# Reading an Edge Strand: Binder Swaps Against a SpoOB-Domain Protein

The target is the SpoOB alpha-helical domain-containing protein from Allobacillus; the sequence used may be only one domain of it.

Target sequence: MDTETFLNTMKLYRHKLLNELQVIHGYQSMNMKEESMEKLNRFIGELNAERVLQSLDAPEYVRLILLWKIQHPEVSLQYQTTGKSQSLRNYVQVMCQDAQTVIDKVEEIAQEDTSLSIHLSYQPEIKIDYIITNVEKDKQNDSENEAKNDLQKIVFQYCYK

The site combines a target strand, Lys153 to Tyr160, with neighboring helices. The strand offers backbone hydrogen bonds and greasy or aromatic side chains such as Ile154, Phe156 and Tyr158. The helices add acids, including Asp98, Asp104 and Asp150, along with the basic Lys105.

The binder is a 65-residue miniprotein. Its strand 4 lies along the target strand, while its helix 1 faces the target's Gln100 to Lys105 region.

Starting binder: MEFPYDKLRIKVEELKDENGRPYFKATIRKNDPTNRLIAYFPTRKPLDEAVAKAKSVADTYLKNH

Structures and outcomes here are all computed, not measured, so read every binding effect as a prediction.

## Trial 1: K45R

Would K45R help or hurt the predicted interaction with the target? Binder Lys45 sits in a loop, just within reach of the target's Asp138.

Neither, really: the predicted binding is about the same, and the starting design stays the best so far. Arg45 makes no steady contact. Both side chains are positive, which probably explains why so little changes near an acid.

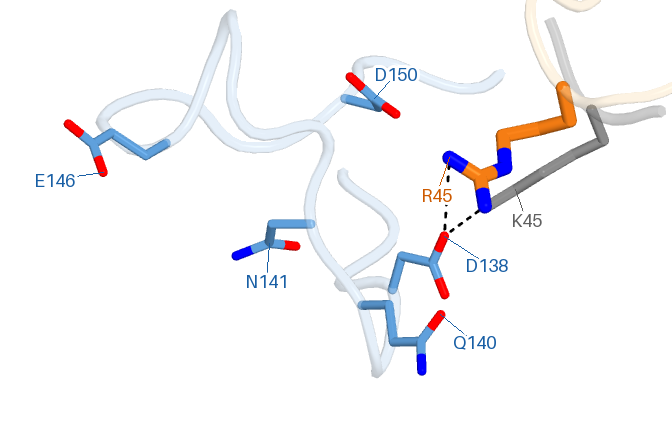
K45R in close-up, with the old side chain gray, the new one orange and target residues, including Asp138 and Glu146, blue. Here and below, any dashes link polar atoms that lie close in one sampled model; the text counts only contacts that most of the models share.

## Trial 2: K63R

Imagine a version of this binder that differs from the best design so far only by K63R. How would its predicted affinity compare? Lys63, on helix 1, lightly touches the target's Asp104.

Lower than the reference, so the swap is dropped. The model no longer settles on a trustworthy placement for the binder. Arginine keeps the positive charge, so charge alone doesn't explain the loss, and the contacts offer no clear reason.

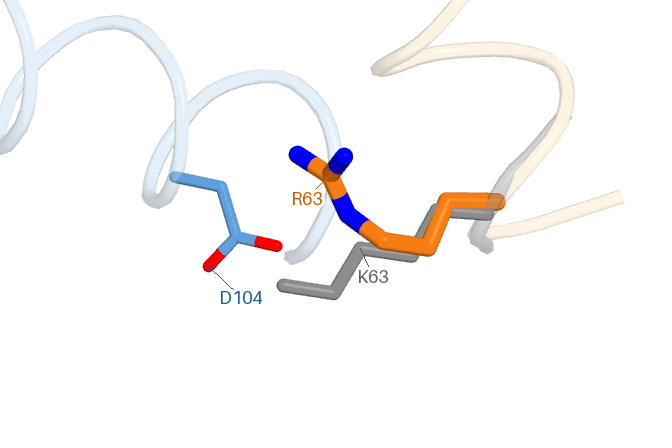
K63R in close-up, with the target's Asp104.

## Trial 3: R36E

Will R36E let the binder engage the target more strongly, as far as the model can tell? Arg36 is on strand 4, with only slight contact to the target's Cys159.

No, less strongly, by prediction; the starting design remains the best. The variant's docked position is uncertain. A likely reason is the reversed charge: the target has acids nearby, Asp98 and Glu125 among them, which would repel a glutamate.

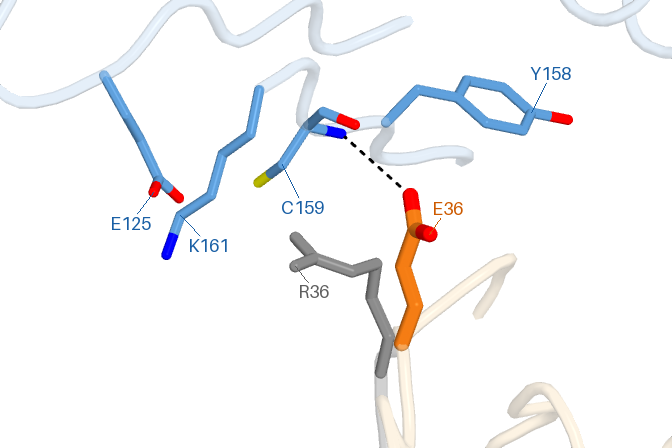
R36E in close-up, with target residues Glu125, Tyr158, Cys159 and Lys161.

## Trial 4: K45Q

Would the K45Q variant be a stronger or a weaker candidate for binding the target? This returns to the loop lysine that grazes Asp138, now trading it for a neutral, polar side chain.

Weaker, the prediction says, and the swap is not kept. The modelled complex loses its dependable arrangement. Glutamine can still form hydrogen bonds but has no charge to offer the acid, which may be the cost.

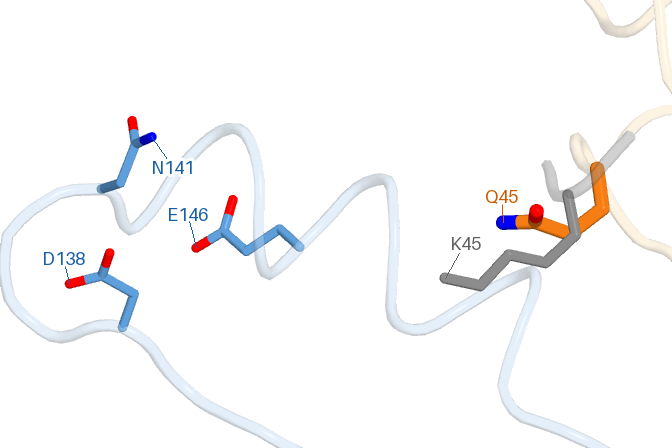
K45Q in close-up, with target residues Asp138, Asn141 and Glu146.

## Trial 5: P42M

Suppose someone claims that the P42M variant is predicted to be a better binder than the best design so far. Agree or disagree? Pro42 is at the end of strand 4, brushing the target's Lys153.

Disagree; it is predicted to be about equal, and the best design is unchanged. Met42 lightly meets Leu151 as well as Lys153. Contacts this slight probably contribute little, even from a longer, greasier side chain.

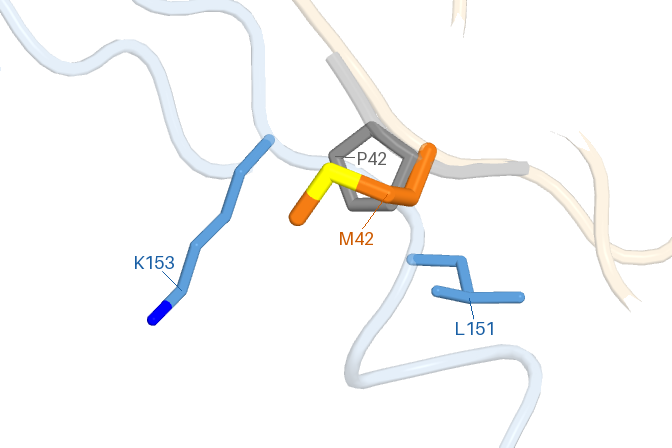
P42M in close-up, with target residues Leu151 and Lys153.

## Trial 6: K53L

Is the K53L variant worth pursuing for binding? Lys53, on helix 1, rests against the target's Ile154.

No, it is predicted to bind far worse, and the starting design still leads. No reliable placement emerges for the variant. This is a useful surprise: leucine beside isoleucine looks like a sensible greasy pairing, yet the prediction goes the other way. The contacts don't say why.

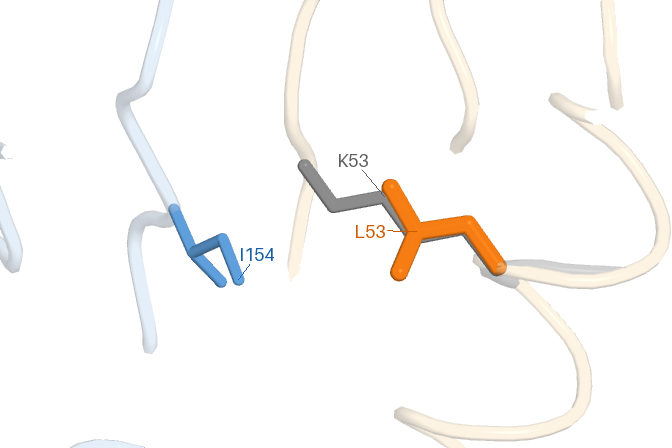
K53L laid onto the earlier design's pose, with the target's Ile154.

## Trial 7: K45H

Would K45H help or hurt the predicted interaction? The loop lysine near Asp138 is replaced again, this time by a ring that is mostly neutral at ordinary pH.

Hurt: predicted binding is worse, and the swap is set aside. The model can't place this variant with confidence. Weakened positive charge near acidic residues is a plausible reason.

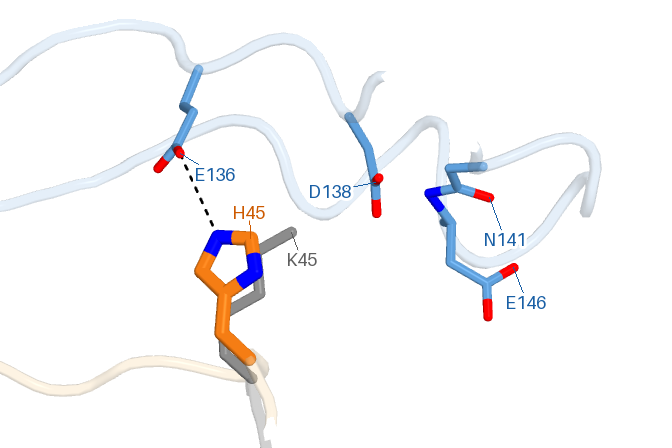
K45H in close-up, with target residues Glu136, Asp138, Asn141 and Glu146.

## Trial 8: R44D

Imagine a version that differs from the best design so far only by R44D. How would its predicted affinity compare? Arg44 is a loop residue that just reaches the target's Asp150.

Much lower than the reference, so the starting design stays in place. The predicted docking becomes unreliable. Aspartate would set one negative charge near another, and that repulsion probably contributes.

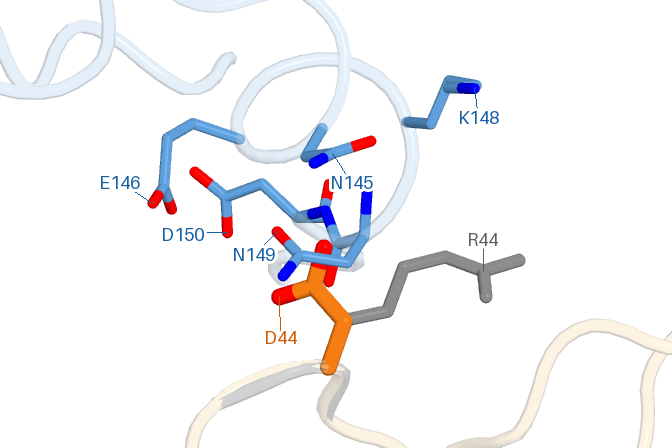
R44D laid onto the earlier design's pose, with target residues including Glu146 and Asp150.

## Trial 9: A39I

Will A39I let the binder engage the target more strongly, by the model's reckoning? Ala39, on strand 4, sits against the target's Phe156.

Yes, more strongly, by prediction: A39I is carried forward as the new best design. Ile39 still meets Phe156, and its larger greasy surface probably suits that aromatic ring better. Elsewhere, Arg36 gains a backbone hydrogen bond with Cys159, Leu37 moves from Gln157 to Tyr158, and Thr60 gains a hydrogen bond to Glu108. Ser56 loses its hydrogen bond to Lys105, and Val57 its contact with Phe156.

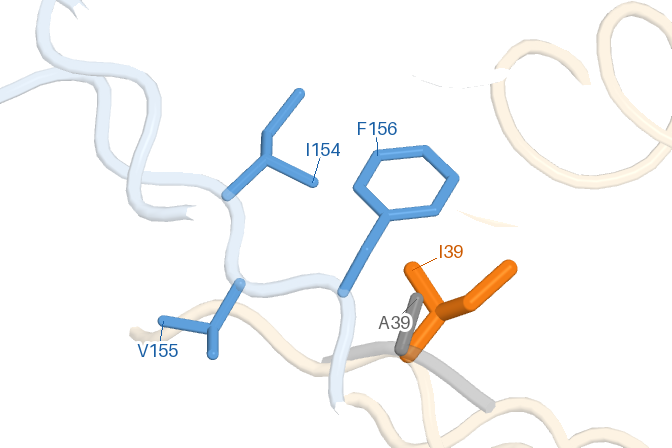
A39I in close-up, with target residues Ile154, Val155 and Phe156.

## Trial 10: N35Y

Would the N35Y variant be a stronger or a weaker candidate for binding the target? Asn35 begins strand 4 and has no steady contact with the target.

Stronger, and by a large predicted margin; N35Y joins A39I in the best design so far. Tyr35 packs against Val94, Asp98, Tyr158 and Tyr160, and hydrogen-bonds to Asp98. A broad aromatic side chain with a polar hydroxyl plausibly suits this mixed patch. Nearby, Arg36 trades a salt bridge with Asp98 for one with Glu125, and Thr34 gains a backbone hydrogen bond with Lys161.

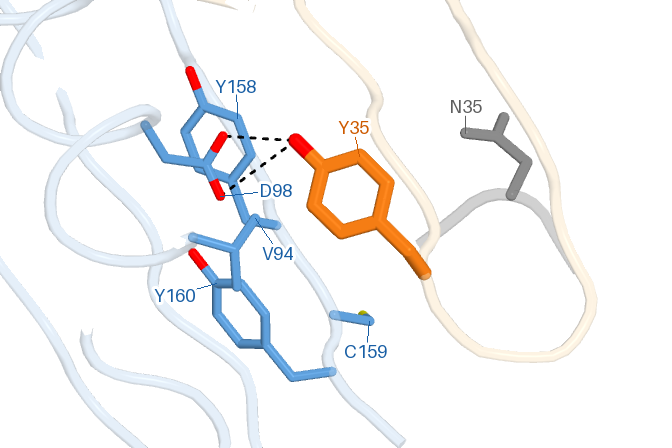
N35Y with the old binder laid onto the new pose, and target residues including Val94, Asp98, Tyr158 and Tyr160.

## Trial 11: Y40E

Suppose the claim is that the Y40E variant is predicted to outperform the best design so far as a binder. Agree or disagree? Tyr40, on strand 4, packs against the target's Val155 and shares a backbone hydrogen bond with it.

Disagree; it is predicted to bind far worse, and the best design stands. The variant has no settled pose. Placing a negative charge beside greasy Val155 is a likely problem.

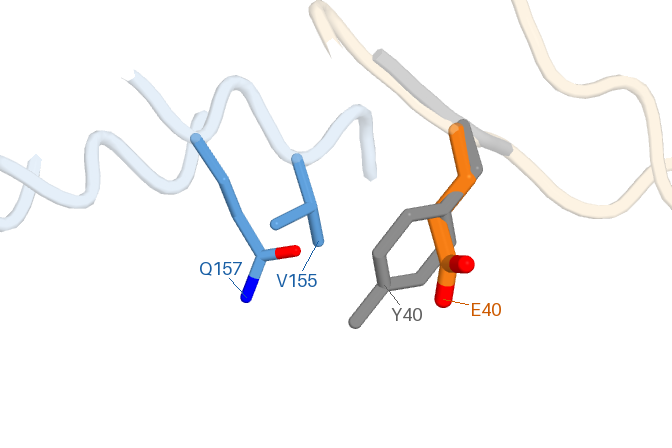
Y40E laid onto the earlier design's pose, with target residues Val155 and Gln157.

## Trial 12: L37A

Is the L37A variant worth pursuing for binding? Leu37, on strand 4, packs against the target's Tyr158.

Yes, it is predicted to bind better, so L37A is kept alongside A39I and N35Y. Ala37 still touches Tyr158, while Tyr40 gains contact with Gln157. Perhaps the smaller side chain fits this spot more comfortably, though the contacts only hint at it.

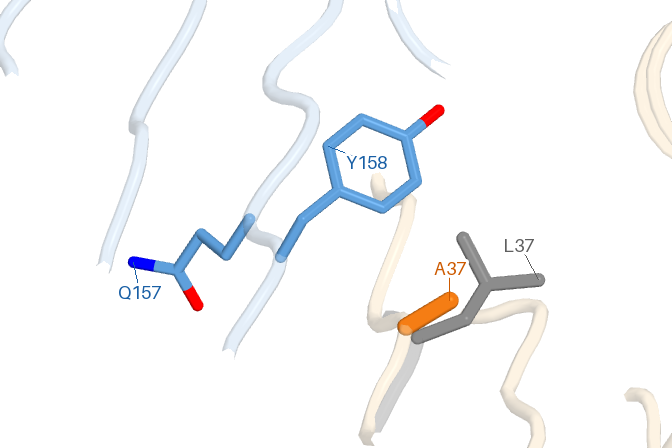
L37A in close-up, with target residues Gln157 and Tyr158.

## Trial 13: H65K

Would H65K help or hurt the predicted interaction? His65, the binder's last residue, packs on the target's Gln97 and Asp98 and hydrogen-bonds to Asp98.

Hurt, and badly, by prediction; the swap is rejected. Lys65 holds no steady contact, despite a charge that should suit Asp98. The lost histidine contacts are a probable part of the cost. Thr34 also loses its backbone hydrogen bond with Lys161, and small gains by Lys53 and Asn64 don't rescue the variant.

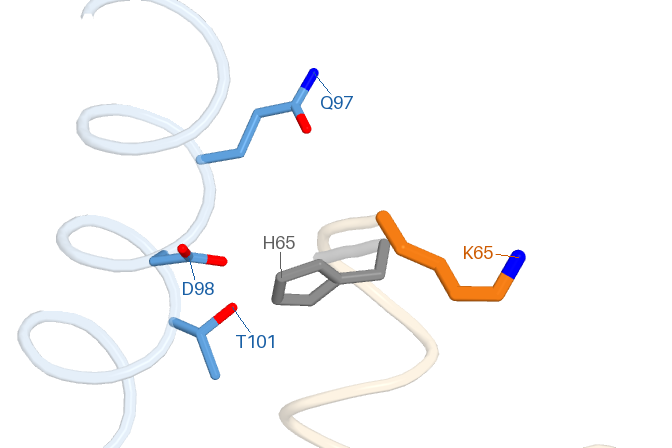
H65K in close-up, with target residues Gln97, Asp98 and Thr101.

## Trial 14: Y35V

Imagine a version that differs from the best design so far only by Y35V. How would its predicted affinity compare? Tyr35 touches Val94, Asp98, Tyr158 and Tyr160, with a hydrogen bond to Asp98.

Lower than the reference, so Tyr35 stays. Val35 keeps Val94 and Tyr160 but loses Asp98 and Tyr158. Valine is greasy but small, with neither ring nor hydroxyl, which probably accounts for the loss.

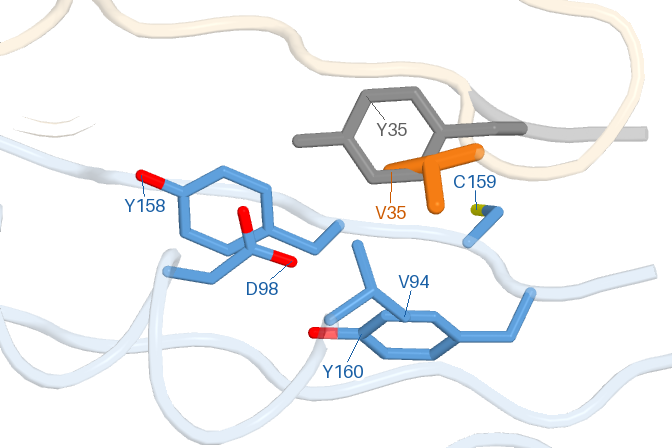
Y35V in close-up, with target residues including Val94, Asp98, Tyr158 and Tyr160.

## Trial 15: R21L

Will R21L let the binder engage the target more strongly in the model? Arg21, on strand 3, only skims the target's Glu146.

No, about as strongly, by prediction; the best design is unchanged. Leu21 has no steady contact. The arginine's touch was so slight that losing it probably matters little.

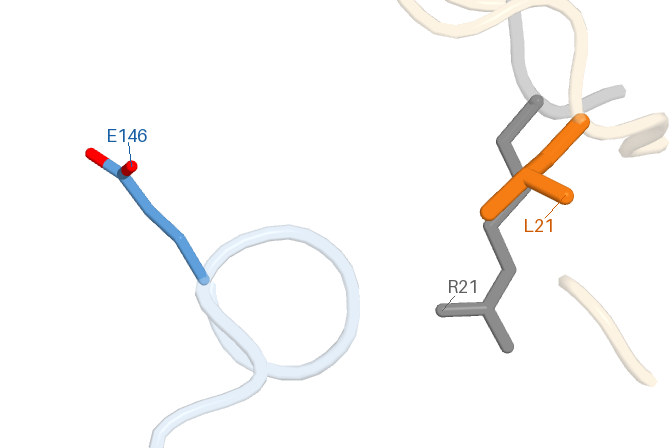
R21L in close-up, with the target's Glu146.

## Trial 16: R36Q

Would the R36Q variant be a stronger or a weaker candidate for binding the target? Arg36 now forms a salt bridge with Glu125, and packs on Cys159 while sharing a backbone hydrogen bond with it. It also lies near the like-charged Lys161.

Far weaker, the prediction says, and the swap is dropped. Gln36 instead hydrogen-bonds with Gln157, partly through its backbone. Tyr35 loses Val94 and Asp98, and Thr34 its bond with Lys161. Neutral glutamine cannot replace the salt bridge, a likely share of the damage.

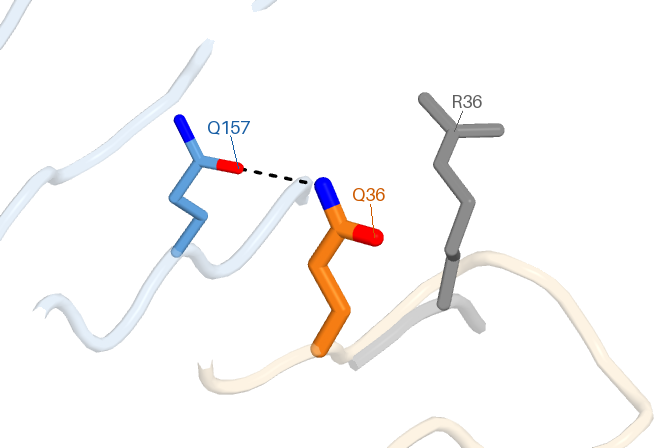
R36Q with the old binder laid onto the new pose, and the target's Gln157.

## Trial 17: Y40Q

Suppose someone claims that the Y40Q variant is predicted to be a better binder than the best design so far. Agree or disagree? Tyr40 packs on Val155 and Gln157, and its backbone hydrogen-bonds with Val155.

Disagree; it is predicted to be about equal, and the best design keeps its tyrosine. Gln40 loses the side-chain packing but retains the backbone bond. That bond may matter more here than the ring, and a neutral polar side chain seems tolerable where glutamate was not.

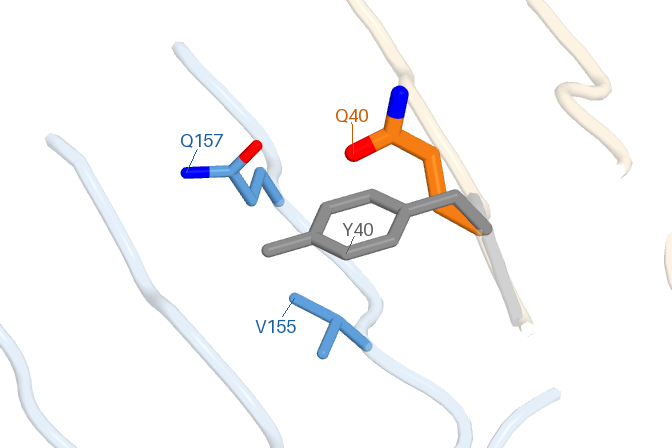
Y40Q in close-up, with target residues Val155 and Gln157.

## What this target wants from a binder

The overall best design carries A39I, N35Y and L37A, and is predicted to bind far better than the starting one.

Final binder: MEFPYDKLRIKVEELKDENGRPYFKATIRKNDPTYRAIIYFPTRKPLDEAVAKAKSVADTYLKNH

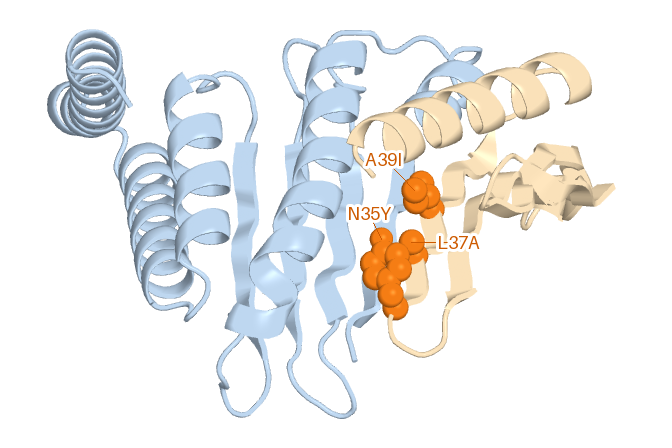
The whole final complex, with the target pale blue, the binder pale orange and the side chains that differ from the start shown as orange spheres.

The predictions favor a binder strand that pairs its backbone with the target's Val155 to Cys159 stretch. Along it, position 35 wants a large aromatic with a hydroxyl: tyrosine outranks both asparagine and valine. Position 39 favors greasy bulk against Phe156, while position 37 prefers small alanine to leucine beside Tyr158. Position 40 accepts tyrosine or glutamine, but not glutamate.

Positive charge matters around the target's acids. Position 36 favors arginine, since both glutamate and glutamine fare worse. Position 44 should avoid aspartate, and position 45 accepts lysine or arginine but not glutamine or histidine. Charge is not the whole story, though: lysine beats arginine at position 63, and histidine beats lysine at position 65. Lysine at 53 is also best left alone, for reasons the contacts don't reveal.

Positions 21 and 42 look forgiving in the swaps tried, so effort is better spent on the central strand and its charged surroundings.